# Antibody Fv variants against a helix-turn-helix transcriptional regulator

The target, a helix-turn-helix transcriptional regulator: MELEGFADWIESLMRLRQYDIDSPRGGGKSKLADDAGVHRAAVSRLLQRQSMPDLETMRRLAAVLGVPLRDMLIRSGRLSESDLPIAGGGRREEGEEPRRLTPEEAARRMGVPAELQETFVKVAKQFLPEAG

The starting Fv, numbered sequentially along each chain: VH: EVQLVESGGGLVQPGGSLRLSCAASGFTFSSYWMNWVRQAPGKGLEWVGQIRTKADGATTHYAESVKGRFTISRDDSKNSLYLQMNSLKTEDTAVYYCARILVSWRNLLDYWGQGTTVTVSS VL: DIVMTQTPLSLSVTPGQPASISCKSSQSFSRSKKYYLINWVLQKPGQSPQRLIYEATNRDSGVPDRFSGSGSGTDFTLKISRVEAEDVGVYYCMQLLTPQTFGQGTKLEIK

In silico complex, binder last:
Amino acid sequence: MELEGFADWIESLMRLRQYDIDSPRGGGKSKLADDAGVHRAAVSRLLQRQSMPDLETMRRLAAVLGVPLRDMLIRSGRLSESDLPIAGGGRREEGEEPRRLTPEEAARRMGVPAELQETFVKVAKQFLPEAG
Amino acid sequence: EVQLVESGGGLVQPGGSLRLSCAASGFTFSSYWMNWVRQAPGKGLEWVGQIRTKADGATTHYAESVKGRFTISRDDSKNSLYLQMNSLKTEDTAVYYCARILVSWRNLLDYWGQGTTVTVSS
Amino acid sequence: DIVMTQTPLSLSVTPGQPASISCKSSQSFSRSKKYYLINWVLQKPGQSPQRLIYEATNRDSGVPDRFSGSGSGTDFTLKISRVEAEDVGVYYCMQLLTPQTFGQGTKLEIK
Repeated sequence: MELEGFADWIESLMRLRQYDIDSPRGGGKSKLADDAGVHRAAVSRLLQRQSMPDLETMRRLAAVLGVPLRDMLIRSGRLSESDLPIAGGGRREEGEEPRRLTPEEAARRMGVPAELQETFVKVAKQFLPEAG
Repeated sequence: EVQLVESGGGLVQPGGSLRLSCAASGFTFSSYWMNWVRQAPGKGLEWVGQIRTKADGATTHYAESVKGRFTISRDDSKNSLYLQMNSLKTEDTAVYYCARILVSWRNLLDYWGQGTTVTVSS
Repeated sequence: DIVMTQTPLSLSVTPGQPASISCKSSQSFSRSKKYYLINWVLQKPGQSPQRLIYEATNRDSGVPDRFSGSGSGTDFTLKISRVEAEDVGVYYCMQLLTPQTFGQGTKLEIK
């Protein structure tokens, strides 16, 4: 259920970004893999609903498909939407900006499964500026 | 509070030009694709075009009816969206809305401005 | 371009009665069975448009639960279980691929 829903969502983003997955020889799967710098097999297995991609693949797909990594994790079922802190406390916030969490704090607050927390932290640190 | 405020509408002759602006506040403007949508008097909504984020290459996309005549741009430092309209036709007469139309985002809203009126008439 | 065709174009309803608006796309969203790029938008008299439903079935916050969206493939439906006076306006379906397109609109009036 989570895998099929996630794959459906990824396909909707691909269509939005004009990756052709509907023509017989559109090549959208291969182009997405190339643009994201991931193995073509990883994209193919996801879109065939065979396996969930690993976190690094999710990060790269999020960047190319133009979604925040947190939304990728929510849609994949790796984070609960109800466990995320939302700045402002209402439906109006475009995102949180009030203060920075450490990657470790974010993993805990976002409800990242224990087996994925180390990977989440390593990935998240790649997006942070150097300490000044 | 989120606001989108269009300006620059007015009366212009066919073949003329006009530049619309949209001032955004209350959200991180640079993180979102932005759209222009218009509505001719007594008619339905028509998508005019879209500009994507700088991260996505700031690409622009247009309805066929305006392609080649209209240019969308953005200035993220000013939280502003622009529509340059050239070679205007009477068919371009409409209320023009600036809109944040989200795709695949959860727990966020679309926003529409109040619109600015463009009248193309001799 | 994907054409969105709404029926009916006009609807006059007695308060408390149900209403149903159909929207059909000219192309199938063949593999996106759950996450359709379809919104429903309401424009009340004298106001700017506002989104009611996203991803074909999800109500925005603040939208009454008498509104529901459904559909699959090329066929999408907005239902209002009990129409109220505040529901008057023009309802549009729209698809979010590029170029984005709207249906013609369905004007809802109270009988």

All structures and binding outcomes here are predictions from computed models, not measurements.

## VH S104→Y and VL R31→E

VH S104 lay against target W9, with its backbone hydrogen-bonded to R75, while VL R31 formed a salt bridge with target E11. With tyrosine and glutamate in their places, predicted binding was weaker. No reliable pose emerged. Repulsion from E11 and crowding by the ring were both plausible causes.

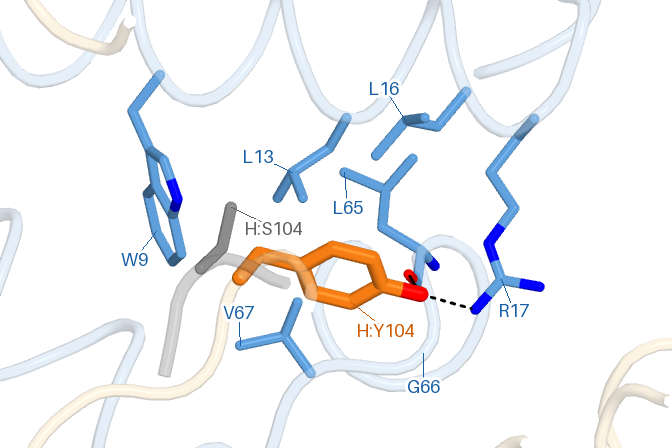
VH S104→Y near target W9, L13 and V67, with the old side chain gray, the new one orange and target residues blue. Here and below, any dashes link polar atoms that lie close in one sampled model; the text follows the consensus of the predictions, so the two can differ.

## VL L97→G

VL L97 rested against target R15 and L16. Changing it to glycine lowered predicted affinity. The complex could not be modelled with confidence, but losing a nonpolar contact with that helix was the likely cost.

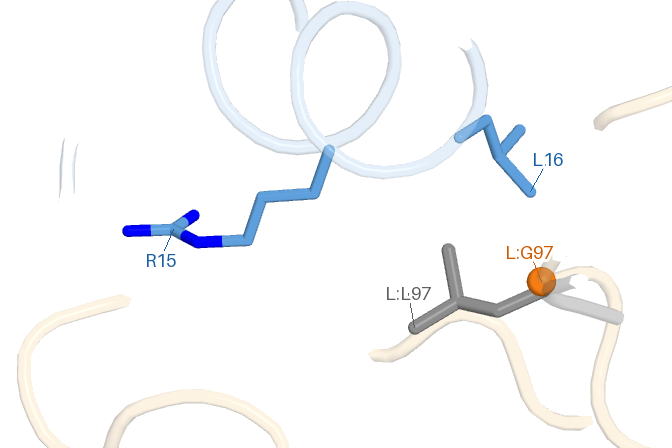
VL L97→G beside target R15 and L16.

## VH L109→K

VH L109, in CDR-H3, had no consistent contact with the target. Lysine was predicted to be tolerated, and the starting sequence remained the working design. The Fv adopted a different pose, but the lysine found no steady partner either, perhaps explaining the indifference.

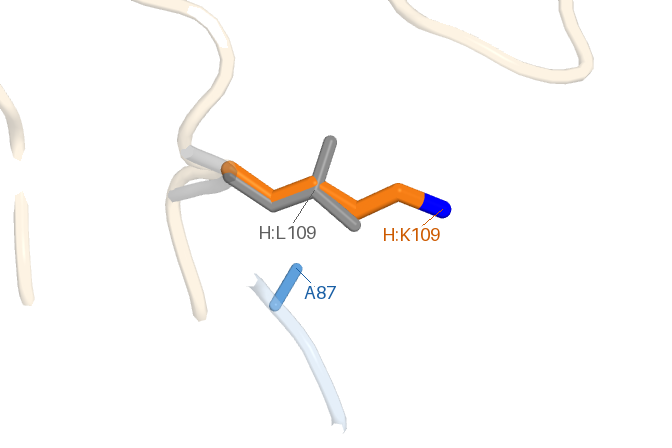
VH L109→K near target A87, with the old binder superposed on the new pose.

## VL S32→D

VL S32 only grazed target D8, E11 and R15. Aspartate here was expected to reduce affinity. The pose was uncertain, though a carboxylate would probably sit poorly beside two acidic residues.

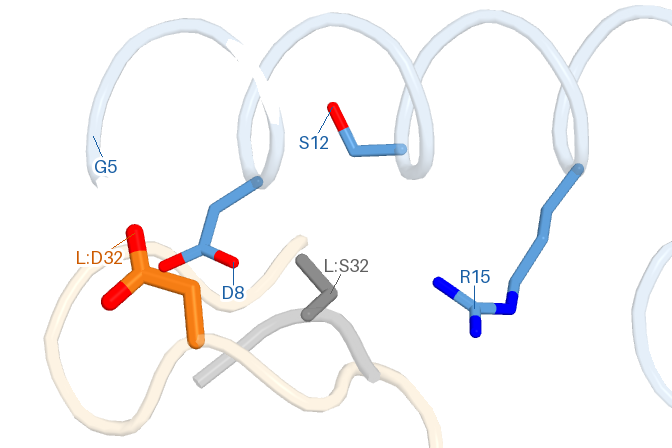
VL S32→D, superposed on the earlier pose, near target D8, S12 and R15.

## VH W33→L and VH N107→H

VH W33 covered target L16 and R17, and VH N107 hydrogen-bonded to target E81. The modelled interface deteriorated when they became leucine and histidine. Without a dependable pose, the loss could have reflected the missing aromatic surface, a disrupted hydrogen bond, or both.

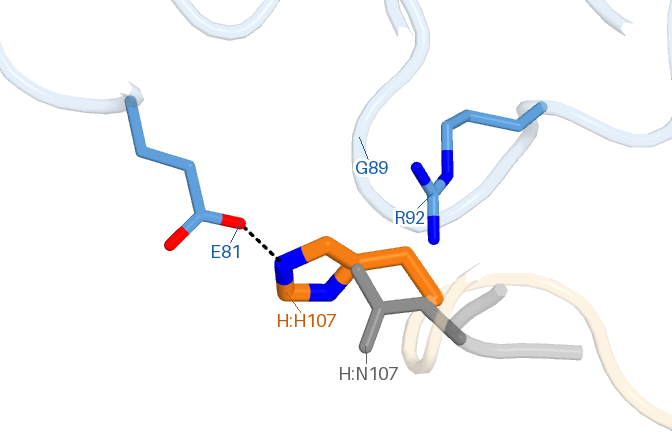
VH N107→H among target E81, G89 and R92.

## VH L108→G

VH L108 made no lasting contact with the target. With glycine there, predicted affinity was much higher, and this variant became the working design.

The glycine made no steady contact either, but the pose shifted. VH R52 gained a hydrogen bond to target Q18, while VH S104 met target V67 and formed a backbone hydrogen bond with W9. VH W105 left target P68, and VH R106 moved away from the like-charged target R75. Removing bulk or freeing the backbone probably let CDR-H3 settle more favorably.

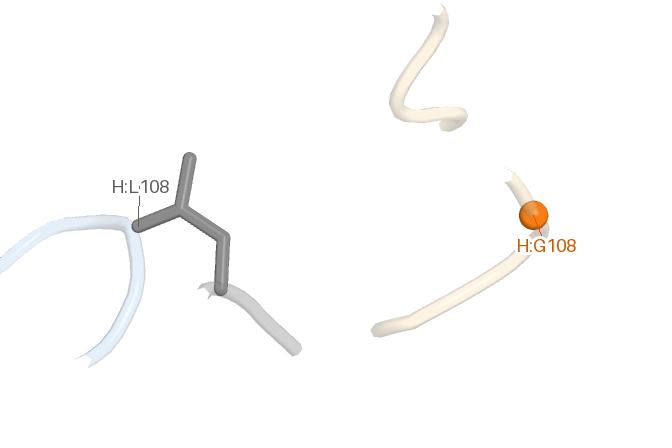
VH L108→G, with the old binder superposed on the new pose and no target residue close enough to draw.

## VL S32→R and VL Y36→K

In the working design, VL S32 hydrogen-bonded to target R15, and VL Y36 lay across target D8, W9, S12 and R75. Introducing arginine and lysine was predicted to be severely damaging. No trustworthy pose resulted. The pair removed an aromatic surface and added positive charge near two target arginines, either of which could have hurt.

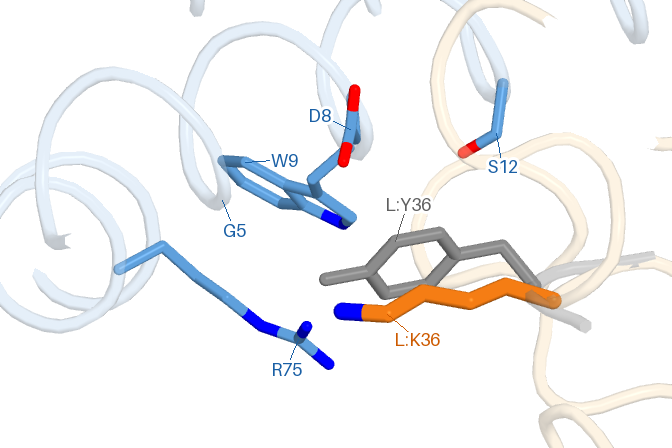
VL Y36→K, superposed on the earlier pose, near target D8, W9, S12 and R75.

## VH V103→I and VL S30→N

VH V103 touched target L16, while VL S30 brushed target R15 and D22. Isoleucine and asparagine together weakened predicted binding. In a shifted pose, the isoleucine reached target L13 as well as L16, the asparagine had no steady partner, and VH S104 gained a hydrogen bond to target D71. These contacts did not explain the decline.

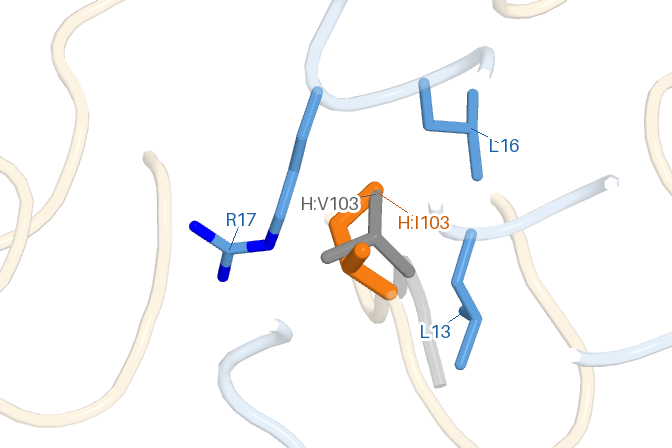
VH V103→I beside target L13, L16 and R17.

## VH S104→R

VH S104 had a backbone hydrogen bond with target W9 and leaned on V67. Arginine was expected to enhance affinity and was carried forward.

It kept those interactions, reached target P68 and E94, and formed salt bridges with D71 and E94, which plausibly supplied the gain. The pose also shifted: VH W105 met target W9, and VL Y35 replaced VL Y36 against target D8 and W9.

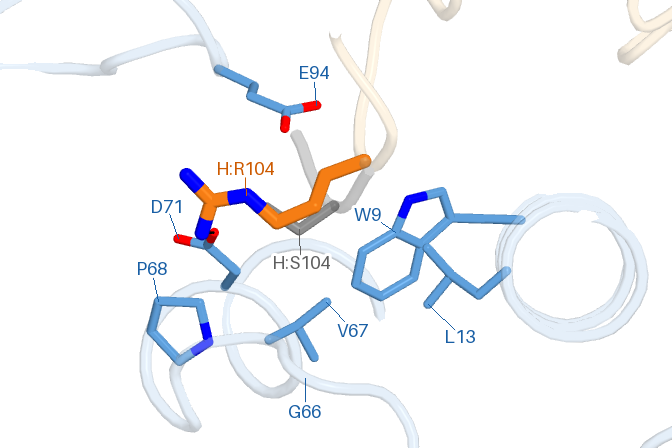
VH S104→R among target W9, V67, P68, D71 and E94.

## VH L109→K alongside VH R104

VH L109 still lacked a steady target contact when lysine was tried again. This time predicted binding was much weaker, and the change was dropped. There was no clear pose to interpret. Since lysine had been tolerated earlier, the altered loop, now carrying VH R104 and G108, may have accommodated another positive charge poorly.

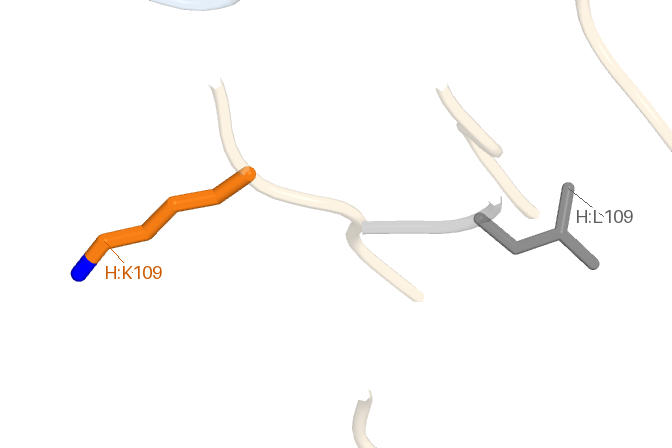
VH L109→K, superposed on the earlier pose, with no target residue close enough to draw.

## VH R104→T and VH L109→K

This variant paired the same lysine with threonine in place of VH R104, which had bridged to target D71 and E94. The modelled interface improved, and both changes entered the working design.

The threonine nestled against target L13 and made a backbone hydrogen bond with R75, while the lysine had no consistent partner. As the pose shifted, VL S30 and the VL R31 backbone hydrogen-bonded to target D8, and VL R31 paired with target E11. Some contacts were lost, including VH R52 with target Q18.

With VH K109 present, threonine thus suited position 104 far better than arginine, possibly by easing charge crowding in the loop. Whether the lysine itself helped remained unresolved.

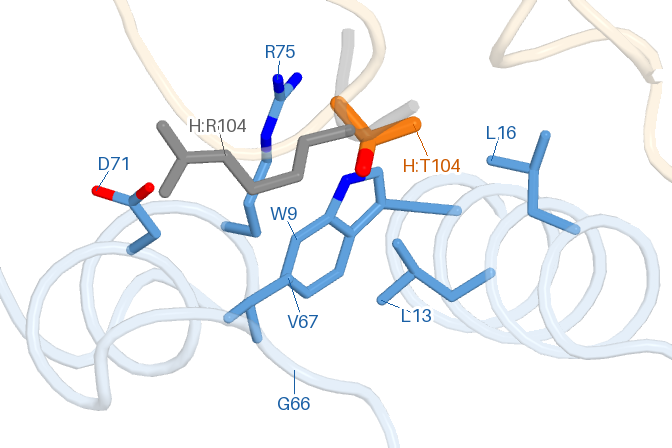
VH R104→T among target W9, L13, D71 and R75.

## VL S32→H

VL S32 now touched target E4, hydrogen-bonded to R49 and held D8 through its backbone. Predicted affinity fell sharply with histidine. The new residue contacted only D8, and VL R31 lost its backbone bond to that aspartate, although VH T104 gained a hydrogen bond to target W9. The ring was probably too large for this closely fitted stretch of CDR-L1.

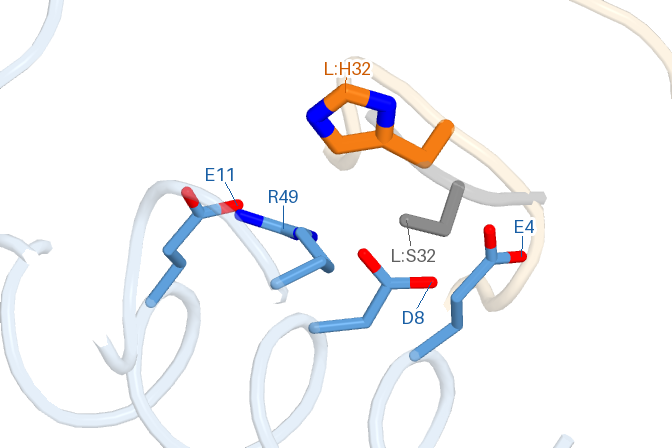
VL S32→H near target E4, D8, E11 and R49.

## VH R52→Y

VH R52 hydrogen-bonded to the backbone of target L16, despite lying near the positive charge of target R17. Tyrosine made predicted binding far weaker. No pose was well defined, but the arginine's hydrogen bond may have been worth more than any relief from repulsion.

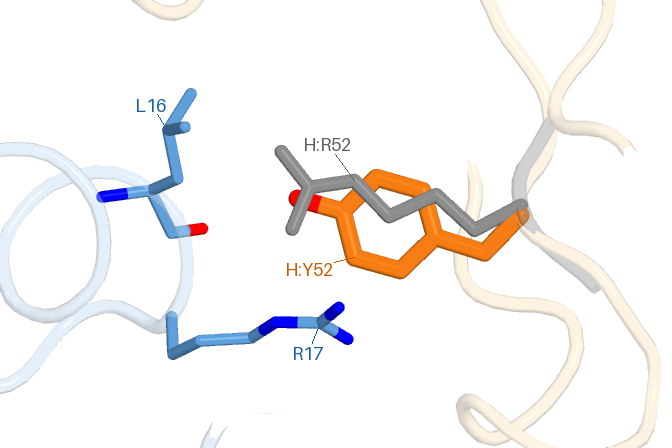
VH R52→Y, superposed on the earlier pose, beside target L16 and R17.

## VH D56→A and VL Y35→R

VH D56 formed a salt bridge with target R17. VL Y35 lay over target D8, W9 and S12, with a backbone hydrogen bond to D8. With alanine and arginine substituted, the modelled interface deteriorated badly. The Fv had no convincing placement, and the loss of the ion pair, the ring or both could have been responsible.

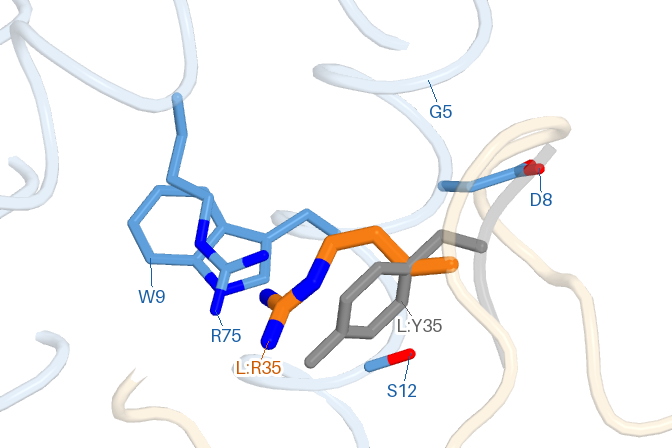
VL Y35→R, superposed on the earlier pose, near target D8, W9, S12 and R75.

## VH D56→S and VL F29→L

Here serine replaced VH D56, the partner of target R17, and leucine replaced VL F29, whose backbone hydrogen-bonded to target R15. The pair was expected to reduce affinity greatly. The pose was unresolved. A second large loss without the aspartate suggested that its salt bridge mattered, although the leucine might also have disturbed CDR-L1.

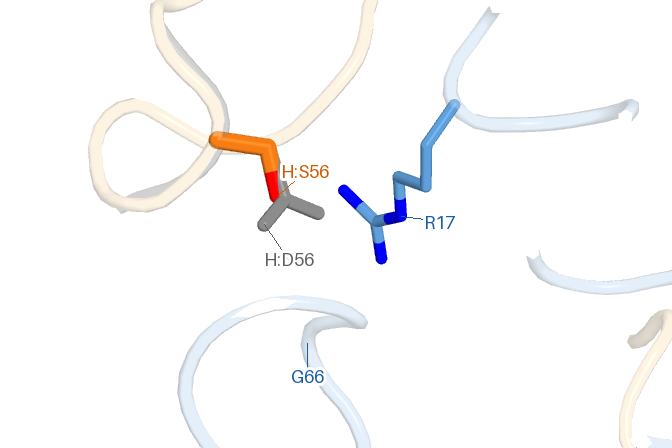
VH D56→S, superposed on the earlier pose, near target R17 and G66.

## VH R106→L and VL R31→K

VH R106 made only glancing contact with target D71. VL R31 bonded to target D8 and E11 but sat against the like-charged R49. Changing them to leucine and lysine was predicted to be advantageous, and both were kept.

The leucine fitted against target D71, I74 and R75, while the lysine preserved the D8 and E11 bonds without the close charge opposition to R49. In the shifted pose, VH T28, Y32 and W105 engaged target E94, R92 and R91 respectively, and VH W33 lost target R17. Better packing and reduced repulsion were both reasonable explanations, and neither change was tested alone.

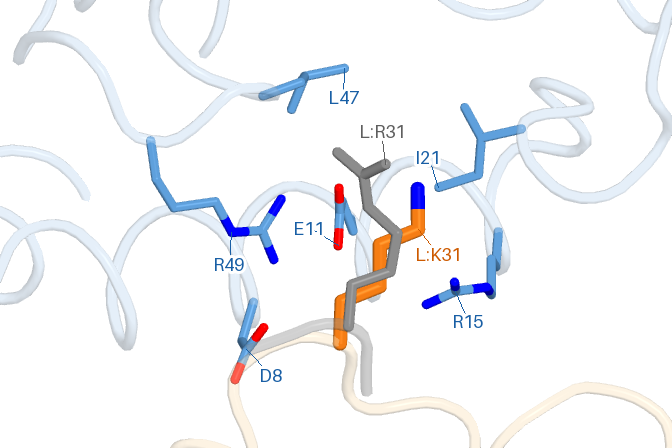
VL R31→K among target D8, E11, R15 and R49.

## VL S32→W

VL S32 still contacted target E4, D8 and R49. Tryptophan gave much lower predicted affinity and was not retained. No credible pose was found, but as with histidine, bulk probably disrupted the serine's hydrogen bonds.

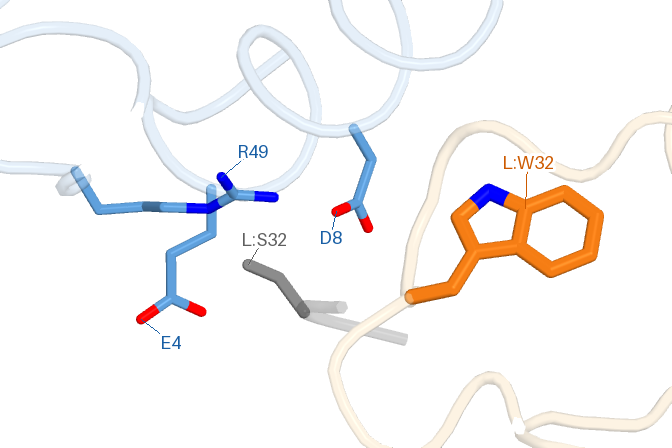
VL S32→W, superposed on the earlier pose, near target E4, D8 and R49.

## The final design and what the target favors

The best design carried VH S104→T, R106→L, L108→G and L109→K, together with VL R31→K. Its predicted binding was far stronger than that of the starting Fv, and its interface was modelled with confidence.

Its sequence: VH: EVQLVESGGGLVQPGGSLRLSCAASGFTFSSYWMNWVRQAPGKGLEWVGQIRTKADGATTHYAESVKGRFTISRDDSKNSLYLQMNSLKTEDTAVYYCARILVTWLNGKDYWGQGTTVTVSS VL: DIVMTQTPLSLSVTPGQPASISCKSSQSFSKSKKYYLINWVLQKPGQSPQRLIYEATNRDSGVPDRFSGSGSGTDFTLKISRVEAEDVGVYYCMQLLTPQTFGQGTKLEIK

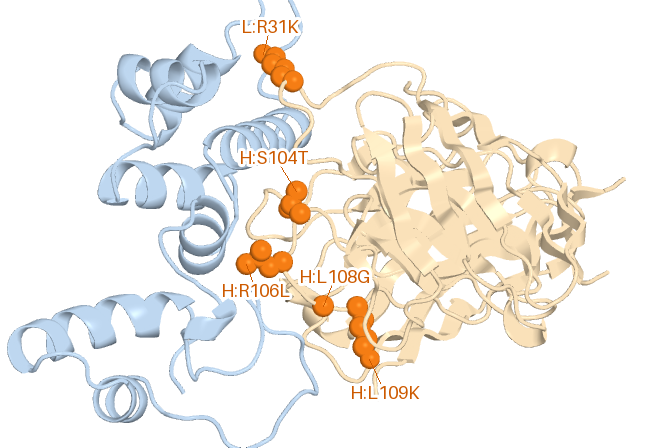
The final complex, with the target pale blue, the binder pale orange and side chains that differ from the start as orange spheres.

Around target L16, the predictions favored nonpolar side chains at VH W33, VH V103 and VL L97. Beside them, VH R52 hydrogen-bonded to the target backbone and acidic VH D56 paired with target R17.

Along target D8, they favored a close-fitting CDR-L1 offering backbone hydrogen bonds, with a basic residue at VL 31 for target E11, a small polar serine at VL 32 and an aromatic ring at VL 35. In CDR-H3 they favored glycine at VH 108 and, on the evidence of paired changes, threonine at VH 104 against target L13 and leucine at VH 106 against target I74.

The predictions argued against bulky or charged residues at VL 32, stripping the side chain from VL 97, tyrosine at VH 52, and combining VH R104 with K109. Variants lacking VH W33, VH D56 or VL Y35 also fared poorly, though each carried a second change.